# Mutations in a minibinder against peptidyl-tRNA hydrolase

The target was a peptidyl-tRNA hydrolase from ants (Formicidae).

Target sequence: MKCQNKKNGKRRGNNKFKGLNKLLNRKKLKRNSKWEIIYNEQSGKFRFVKKQNKKNVELNEYVFYSVLNTEIVIEFGLAAKTITHGILALHNKLAANQVKNPYIVQWRNSGANIIVLQGYNHRHLKHLEKEAKFTALGRHALYHQRYQNYQMLVLTVFGRKEEIEDIFDGMKRL

Starting binder sequence: VSWSNLDDFTAAALEVNLRLVAAGVSPDDKLVYPDDVDPNDPDYLENAKRSMREEGERVLAEKRRQ

Folding the sequences together gives this model.
Amino acid sequence: MKCQNKKNGKRRGNNKFKGLNKLLNRKKLKRNSKWEIIYNEQSGKFRFVKKQNKKNVELNEYVFYSVLNTEIVIEFGLAAKTITHGILALHNKLAANQVKNPYIVQWRNSGANIIVLQGYNHRHLKHLEKEAKFTALGRHALYHQRYQNYQMLVLTVFGRKEEIEDIFDGMKRL
Amino acid sequence: VSWSNLDDFTAAALEVNLRLVAAGVSPDDKLVYPDDVDPNDPDYLENAKRSMREEGERVLAEKRRQ
């Protein structure tokens, strides 16, 4: 149950305490790994580092959600291309933003988590986009490039998982 | 093709394309994805992943020569 996020939902400055408790409980389930793999953007390679960055990971679990319009994107290859394009577009926009770049770095360092979900149709995706406006660190709506009239193909949302996951409650993964 | 494999496929596609971005290749100029892989092939997922990784390495090698 995701009820720990139901505690008034909007106490953004205090969400750190709840996030810490959740991460500590996950720590009890994790065994004795002193190392984790981190992506090095400059070299394009992953490497092992000590979990001293674990405190930052515990406070800063970031995620991309990708919501595919399954009413109109029905072919697997097109779905994969569309989802990939949406995530890259949002990622690059945020990585170039001086204020938001550190969150992208933390996302990469915490495992580069991505969750792909089934969206019912354009109106559903538009609703989710509005829900994400005030809680996400970024959002990107990818539309049909050629037709201008304009069903959203995929909605991409980036943010702190604890703060945005309720938007997607009950949705099925792809 | 099983849609349940889309998460795994997306992770592979992102791994390749994020390496290109880190090397200075804009996804607006080049987005690596499987164009010529038969989606009805029972090995589609593995063929597509291999195709993406091979194309990604070619693009990275070309970028390094610039």

Every structure and outcome here reflects how a prediction model saw the interface, and none was measured in a laboratory.

Mutant 1. The starting binder, the first baseline, received T10V and L14D in its first helix. T10 had touched target I83, and L14 had lain against target I87, L88 and I114. The mutant was predicted to bind more weakly and was dropped. No reliable pose emerged. Burying a charged aspartate among three hydrophobic side chains was the likely cost, although L14D was not tested alone.

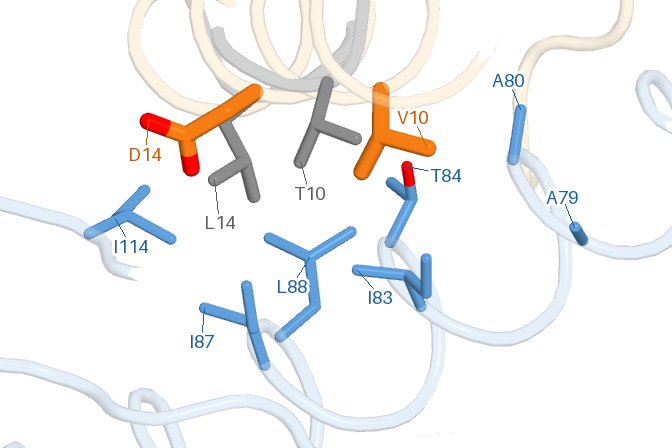
L14D and T10V laid onto the baseline pose near target I83, I87, L88 and I114, with old side chains gray, new ones orange and target residues blue. In every panel, a dashed line is a polar contact in that particular model; the discussion ignores those that don't recur across predictions.

Mutant 2. F9D replaced a first-helix phenylalanine that rested on target F76 and A80. This mutation was predicted to destabilize the complex and was not kept. The binder could not be placed with confidence, probably because a carboxylate gives up water for little return on such a nonpolar patch.

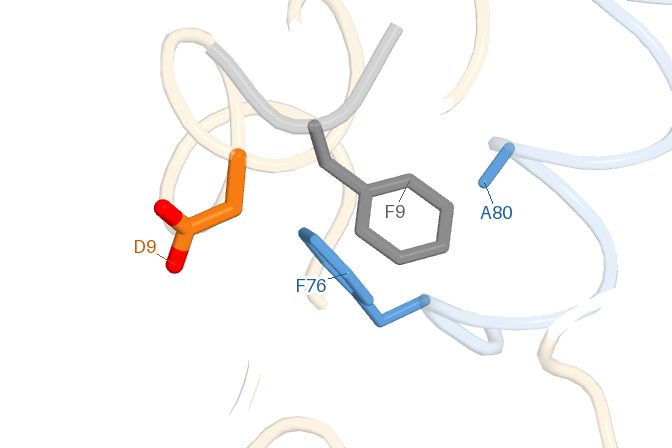
F9D laid onto the baseline pose beside target F76 and A80.

Mutant 3. S2W changed an N-terminal loop residue that grazed target F76, and A22H changed a first-helix residue with no lasting target contact. Predicted binding was about the same, so the baseline stood. W2 lay on target E75 and F76, while H22 hydrogen-bonded to target Y39 and touched G44. However, the pose shifted, parting binder V1 from target F76 and binder W3 from target E75. Gains and losses may have cancelled.

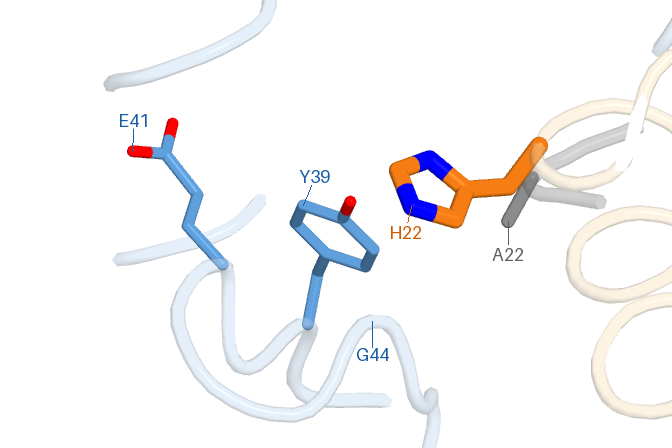
A22H with target Y39, E41 and G44.

Mutant 4. F9L altered the residue on target F76 and A80, and L31F altered a loop residue touching target K81 and H85. The pair was predicted to bind more tightly and became the baseline. L9 kept both partners, and F31 added target T84 and L88. In a shifted pose, binder L6 reached target A79 and binder D35 formed a salt bridge with target K81, while binder L14 left target I114. A better-fitting leucine or the broader ring at 31 could have helped; this mutant did not separate them.

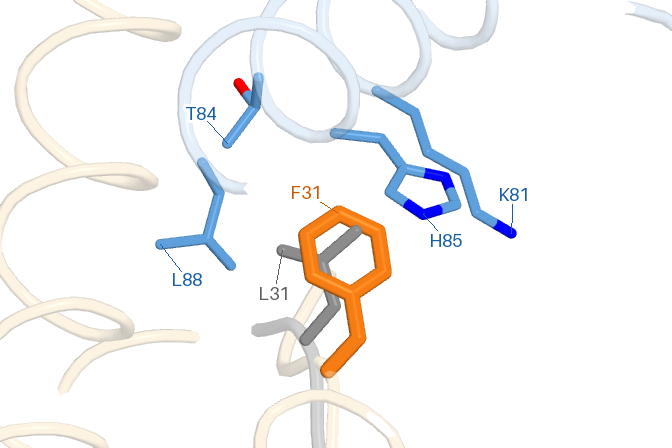
L31F with target K81, T84, H85 and L88.

Mutant 5. V1I and N17Y came next. The terminal V1 had touched target F76, and N17, in the first helix, had touched target L88. Predicted to bind far worse, the mutant was discarded. It gave no trustworthy pose to explain why, though a bulky tyrosine may have been hard to accommodate at 17.

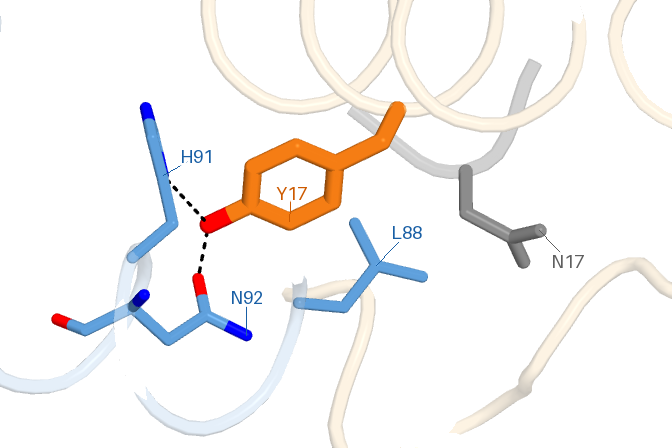
N17Y with target L88, H91 and N92.

Mutant 6. P27G and Y33L both fell in the loop between the binder's helices. P27 had touched target N92, while Y33 had covered target A80 and K81 and hydrogen-bonded to the backbone of G77. The mutations were predicted to destabilize the complex greatly and were dropped. The pose was uncertain. Glycine may have loosened the loop, and leucine may have been a poor substitute for a flat ring.

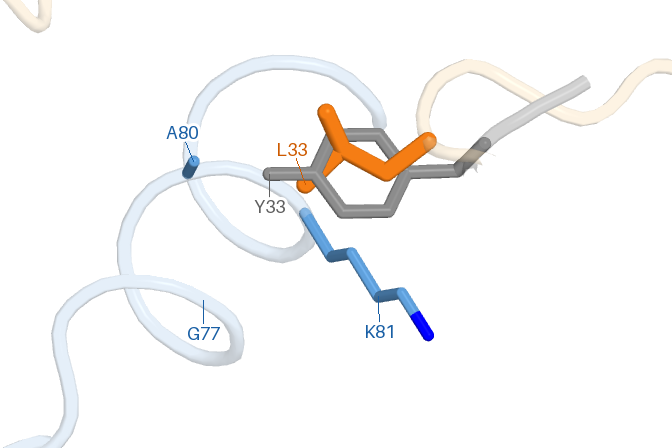
Y33L with target G77, A80 and K81.

Mutant 7. N17L changed the asparagine beside target L88, and R53L changed a second-helix residue without a persistent target contact. The mutant was predicted to bind much more weakly and was set aside. No dependable pose was found. Together with mutant 5, this suggested that position 17 preferred a compact polar side chain, but a second mutation clouded both results.

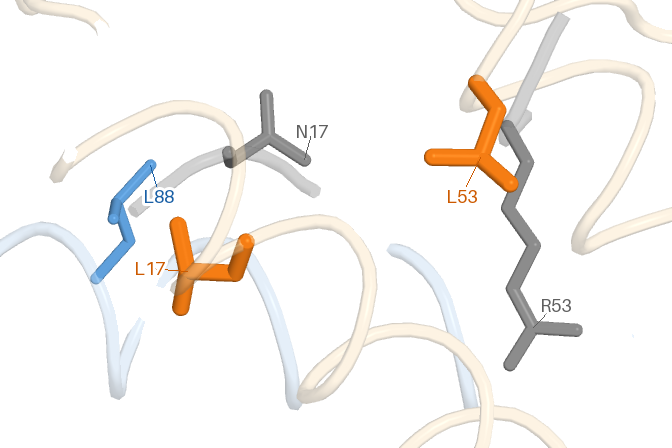
N17L and R53L laid onto the baseline pose, with target L88.

Mutant 8. T10V was made alone, at a threonine that now only brushed target A80, I83 and T84. The mutant was predicted to bind far more tightly and became the baseline. V10 packed against target A80 and I83. Valine has threonine's shape with a methyl in place of the hydroxyl, so it probably removed the cost of burying a polar group. In hindsight, this pointed to L14D as the liability in mutant 1.

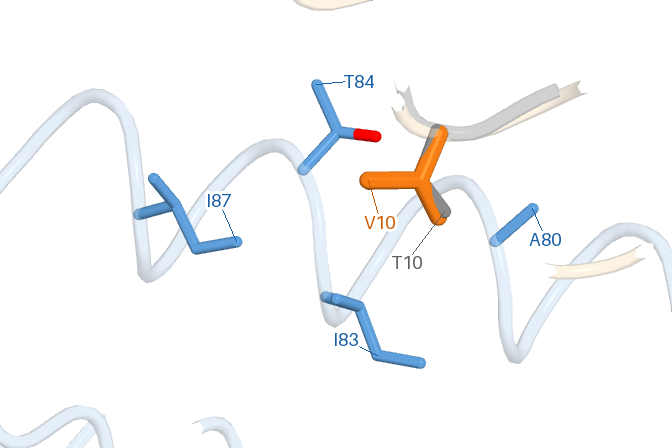
T10V with target A80, I83, T84 and I87.

Mutant 9. W3H and L18E lay toward opposite ends of the first helix. W3 had spanned target L68, I74, E75, F76, A79 and L174, and L18 had touched target L88 and H91. Much weaker binding was predicted, and neither mutation was kept. In an altered pose, H3 only grazed target R173 and L174, and binder L6 and L9 lost packing. E18 formed a salt bridge with target R108, but this and other new contacts apparently could not repay the lost hydrophobic burial.

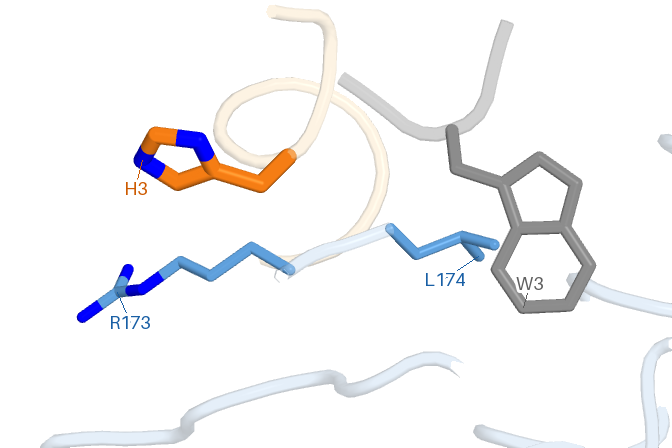
W3H near target R173 and L174, with the old binder laid onto the new pose.

Mutant 10. L18Y replaced the leucine on target L88 and H91, and Y33K replaced the tyrosine contacting target G77, A80 and K81. This combination was predicted to bind far worse and was rejected. The binder moved, placing Y18 on target H91 and R108 and K33 on target H85, while binder W3 and L6 lost contacts. Losing the ring at 33 and adding positive charge near target K81 may have hurt, as may the extra bulk at 18.

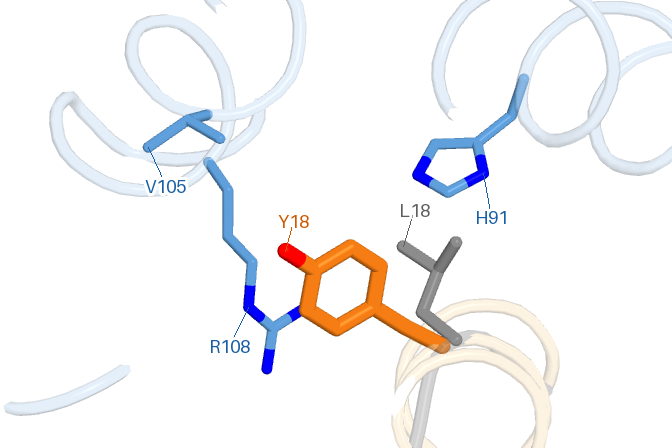
L18Y near target H91, V105 and R108, with the old binder laid onto the new pose.

Mutant 11. W3Y changed the tryptophan spanning the patch around target I74 and F76, and L6W changed a first-helix leucine on target F76, A79, A80, I83 and L174. The pair was predicted to destabilize the complex severely, leaving the baseline unchanged. W6 kept all the leucine's partners and added target V116, but Y3 retained only F76, and binder L9 and V10 lost target A80. Despite some gains elsewhere, the large ring at 6 may have propped its neighbors away from the target.

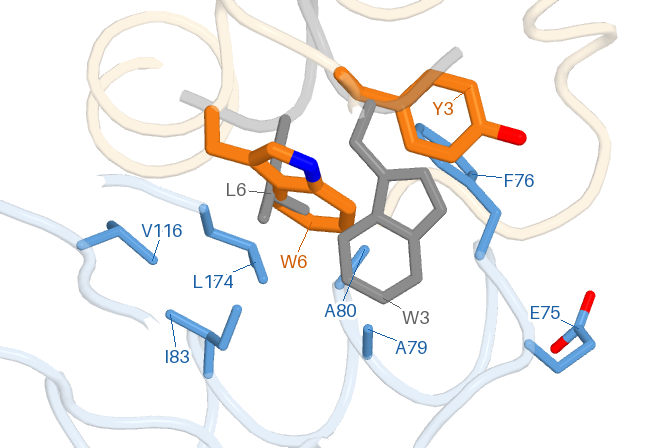
L6W and W3Y with target F76, A79, A80, I83, V116 and L174.

Mutant 12. The same W3Y mutation was paired with A13S, at a first-helix alanine facing target T84. The mutant was predicted to bind worse and was not retained. Y3 touched target L68, T70, I74, A79 and L174 and hydrogen-bonded to the backbone of V73, but no longer packed against E75 or F76. S13 stayed on target T84. Either the smaller ring or a partly buried serine hydroxyl could have accounted for the loss.

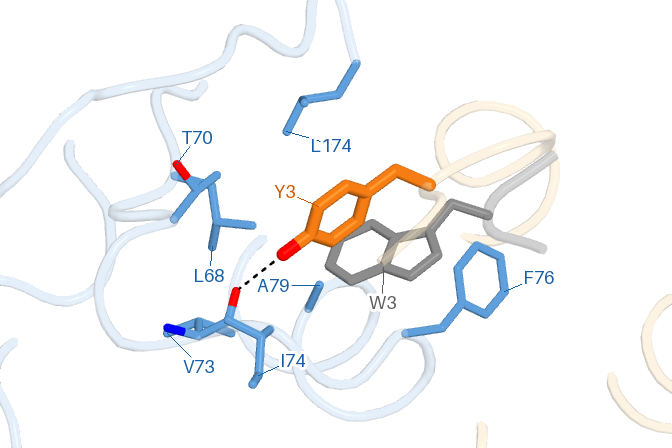
W3Y with target L68, T70, V73, I74, F76, A79 and L174.

Mutant 13. L18N and V21H altered the far end of the first helix, where L18 had met target L88 and H91, and V21 target N92. The prediction was for far weaker binding, so both were dropped. H21 still met target N92, but N18 only skimmed target H91 and R108. The pose changed, adding contacts mid-helix while pulling binder W3 from target L68, I74 and E75. Nonpolar packing at one end of the helix may thus have helped seat the other.

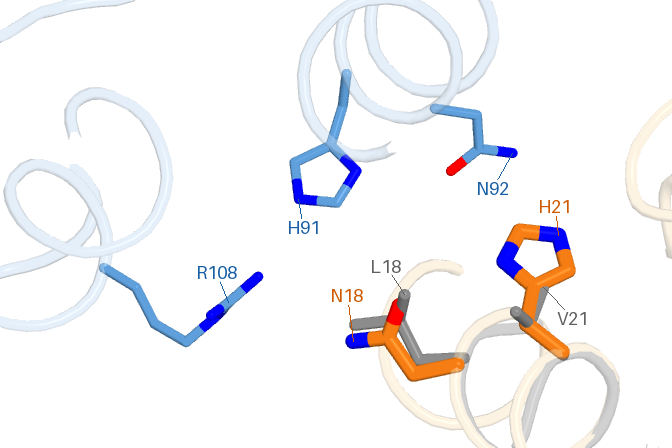
L18N and V21H near target H91, N92 and R108, with the old binder laid onto the new pose.

Mutant 14. W3I replaced the tryptophan on the patch around target I74 and F76, and P27G replaced a proline in slight contact with target N92. This mutant was predicted to bind more weakly and was discarded. I3 reached only target L174, and G27 had no stable partner. Isoleucine was probably too small to cover the patch, though a looser loop could also have contributed.

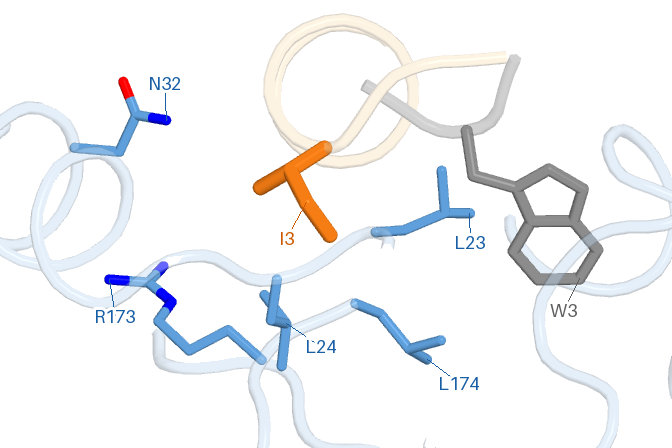
W3I with target L23, L24, N32, R173 and L174, the old binder laid onto the new pose.

Mutant 15. L9F restored the starting residue where leucine touched target F76 and A80. The reversion was predicted to bind worse, so L9 stayed. F9 had the same partners, and binder L45 gained target F76, but binder L6 lost target A79, a contact acquired in mutant 4. This single mutation showed that leucine was favored in its own right, perhaps because it let the helix settle closer.

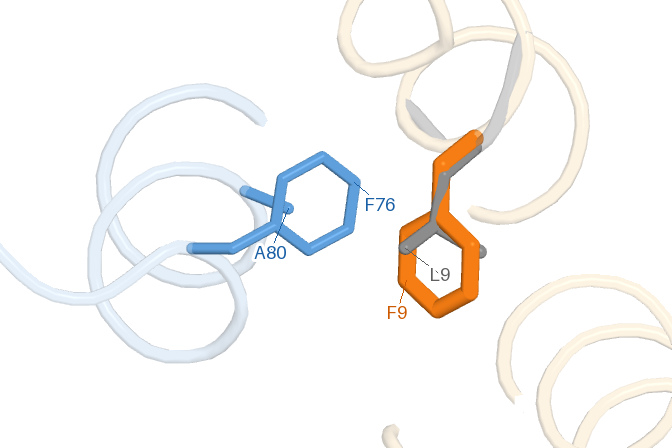
L9F near target F76 and A80, with the old binder laid onto the new pose.

Mutant 16. D7I changed a first-helix aspartate that lightly touched target V116 and R173. Y33F removed the hydroxyl from the ring that lay on target A80 and K81 and hydrogen-bonded to the backbone of G77. Together they were predicted to stabilize the complex, and both entered the baseline. I7 packed against target V116, and F33 held target A80 and K81. The hydrogen bond therefore seemed dispensable, and the added nonpolar contact may have helped, but neither mutation was tested alone.

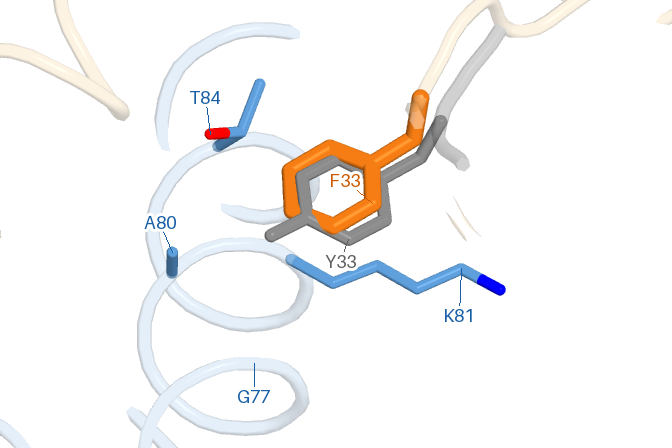
Y33F with target G77, A80, K81 and T84.

Mutant 17. F31L reverted the loop residue on target K81, T84, H85 and L88, and Y44F changed a second-helix residue on target F76. The mutant was predicted to bind about as well as the baseline, which was retained. L31 kept only target K81 and H85, while F44 stayed on F76. Binder V1, W3 and L9 also lost contacts, which new packing by binder P27 and V37 may have offset.

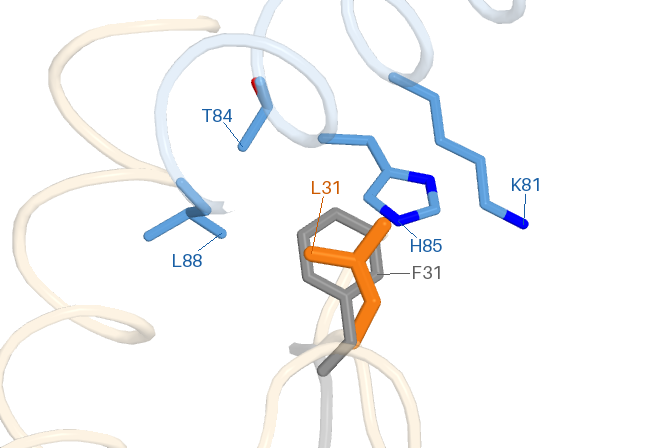
F31L with target K81, T84, H85 and L88.

Mutant 18. W3D alone replaced the tryptophan, which in this baseline covered target L68, I74, E75, F76 and A79. Weaker binding was predicted, and W3 was kept. D3 touched only target L174. Binder V1 and L9 lost target F76, although binder N5 gained it. A short, charged side chain presumably could not cover this largely hydrophobic surface.

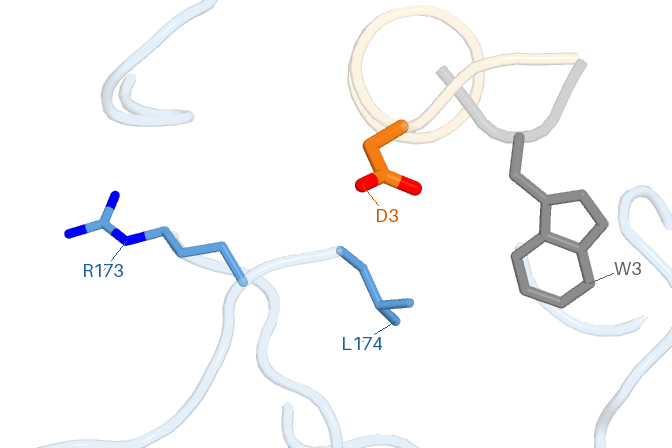
W3D near target R173 and L174, with the old binder laid onto the new pose.

The best design was mutant 16, which carried D7I, F9L, T10V, L31F and Y33F. It was predicted to bind far better than the starting binder, with a confidently modelled interface.

Final binder sequence: VSWSNLIDLVAAALEVNLRLVAAGVSPDDKFVFPDDVDPNDPDYLENAKRSMREEGERVLAEKRRQ

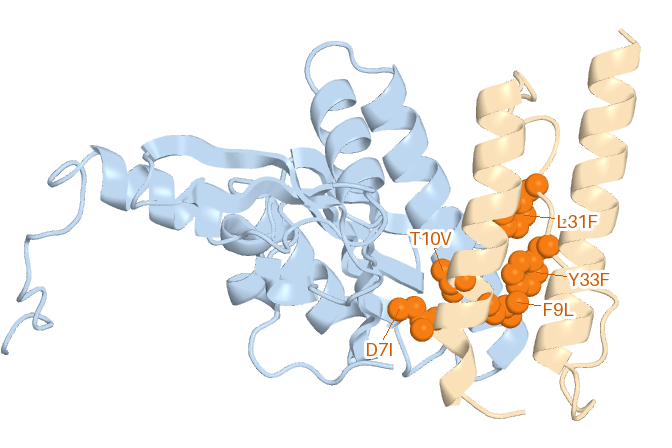
The final complex, with the target pale blue, the binder pale orange and side chains that differ from the start as orange spheres.

Against this target, the predictions favored a nonpolar helical face laid along the target helix from F76 to N92. At one end, binder position 3 was best served by a broad tryptophan over target I74, F76 and A79. Along the face, modest aliphatic side chains suited the binder: L6, L9 and V10 around target A80, I7 on target V116, A13 on target T84, and L14 and L18 around target L88, with a compact N17 alongside. Single mutations gave the clearest support to W3, L9 and V10. In the binder's loop, the predictions favored an aromatic ring at 33 over target A80 and K81, while 31 appeared to accept phenylalanine or leucine.

The predictions disfavored charge at binder positions 3 and 9 and, on the less certain evidence of paired mutations, at 14, 18 and 33. Paired mutations also argued against smaller residues at 3, large rings at 6, 17 and 18, and a polar residue at 18. New salt bridges and hydrogen bonds did not rescue mutants that gave up the central hydrophobic packing.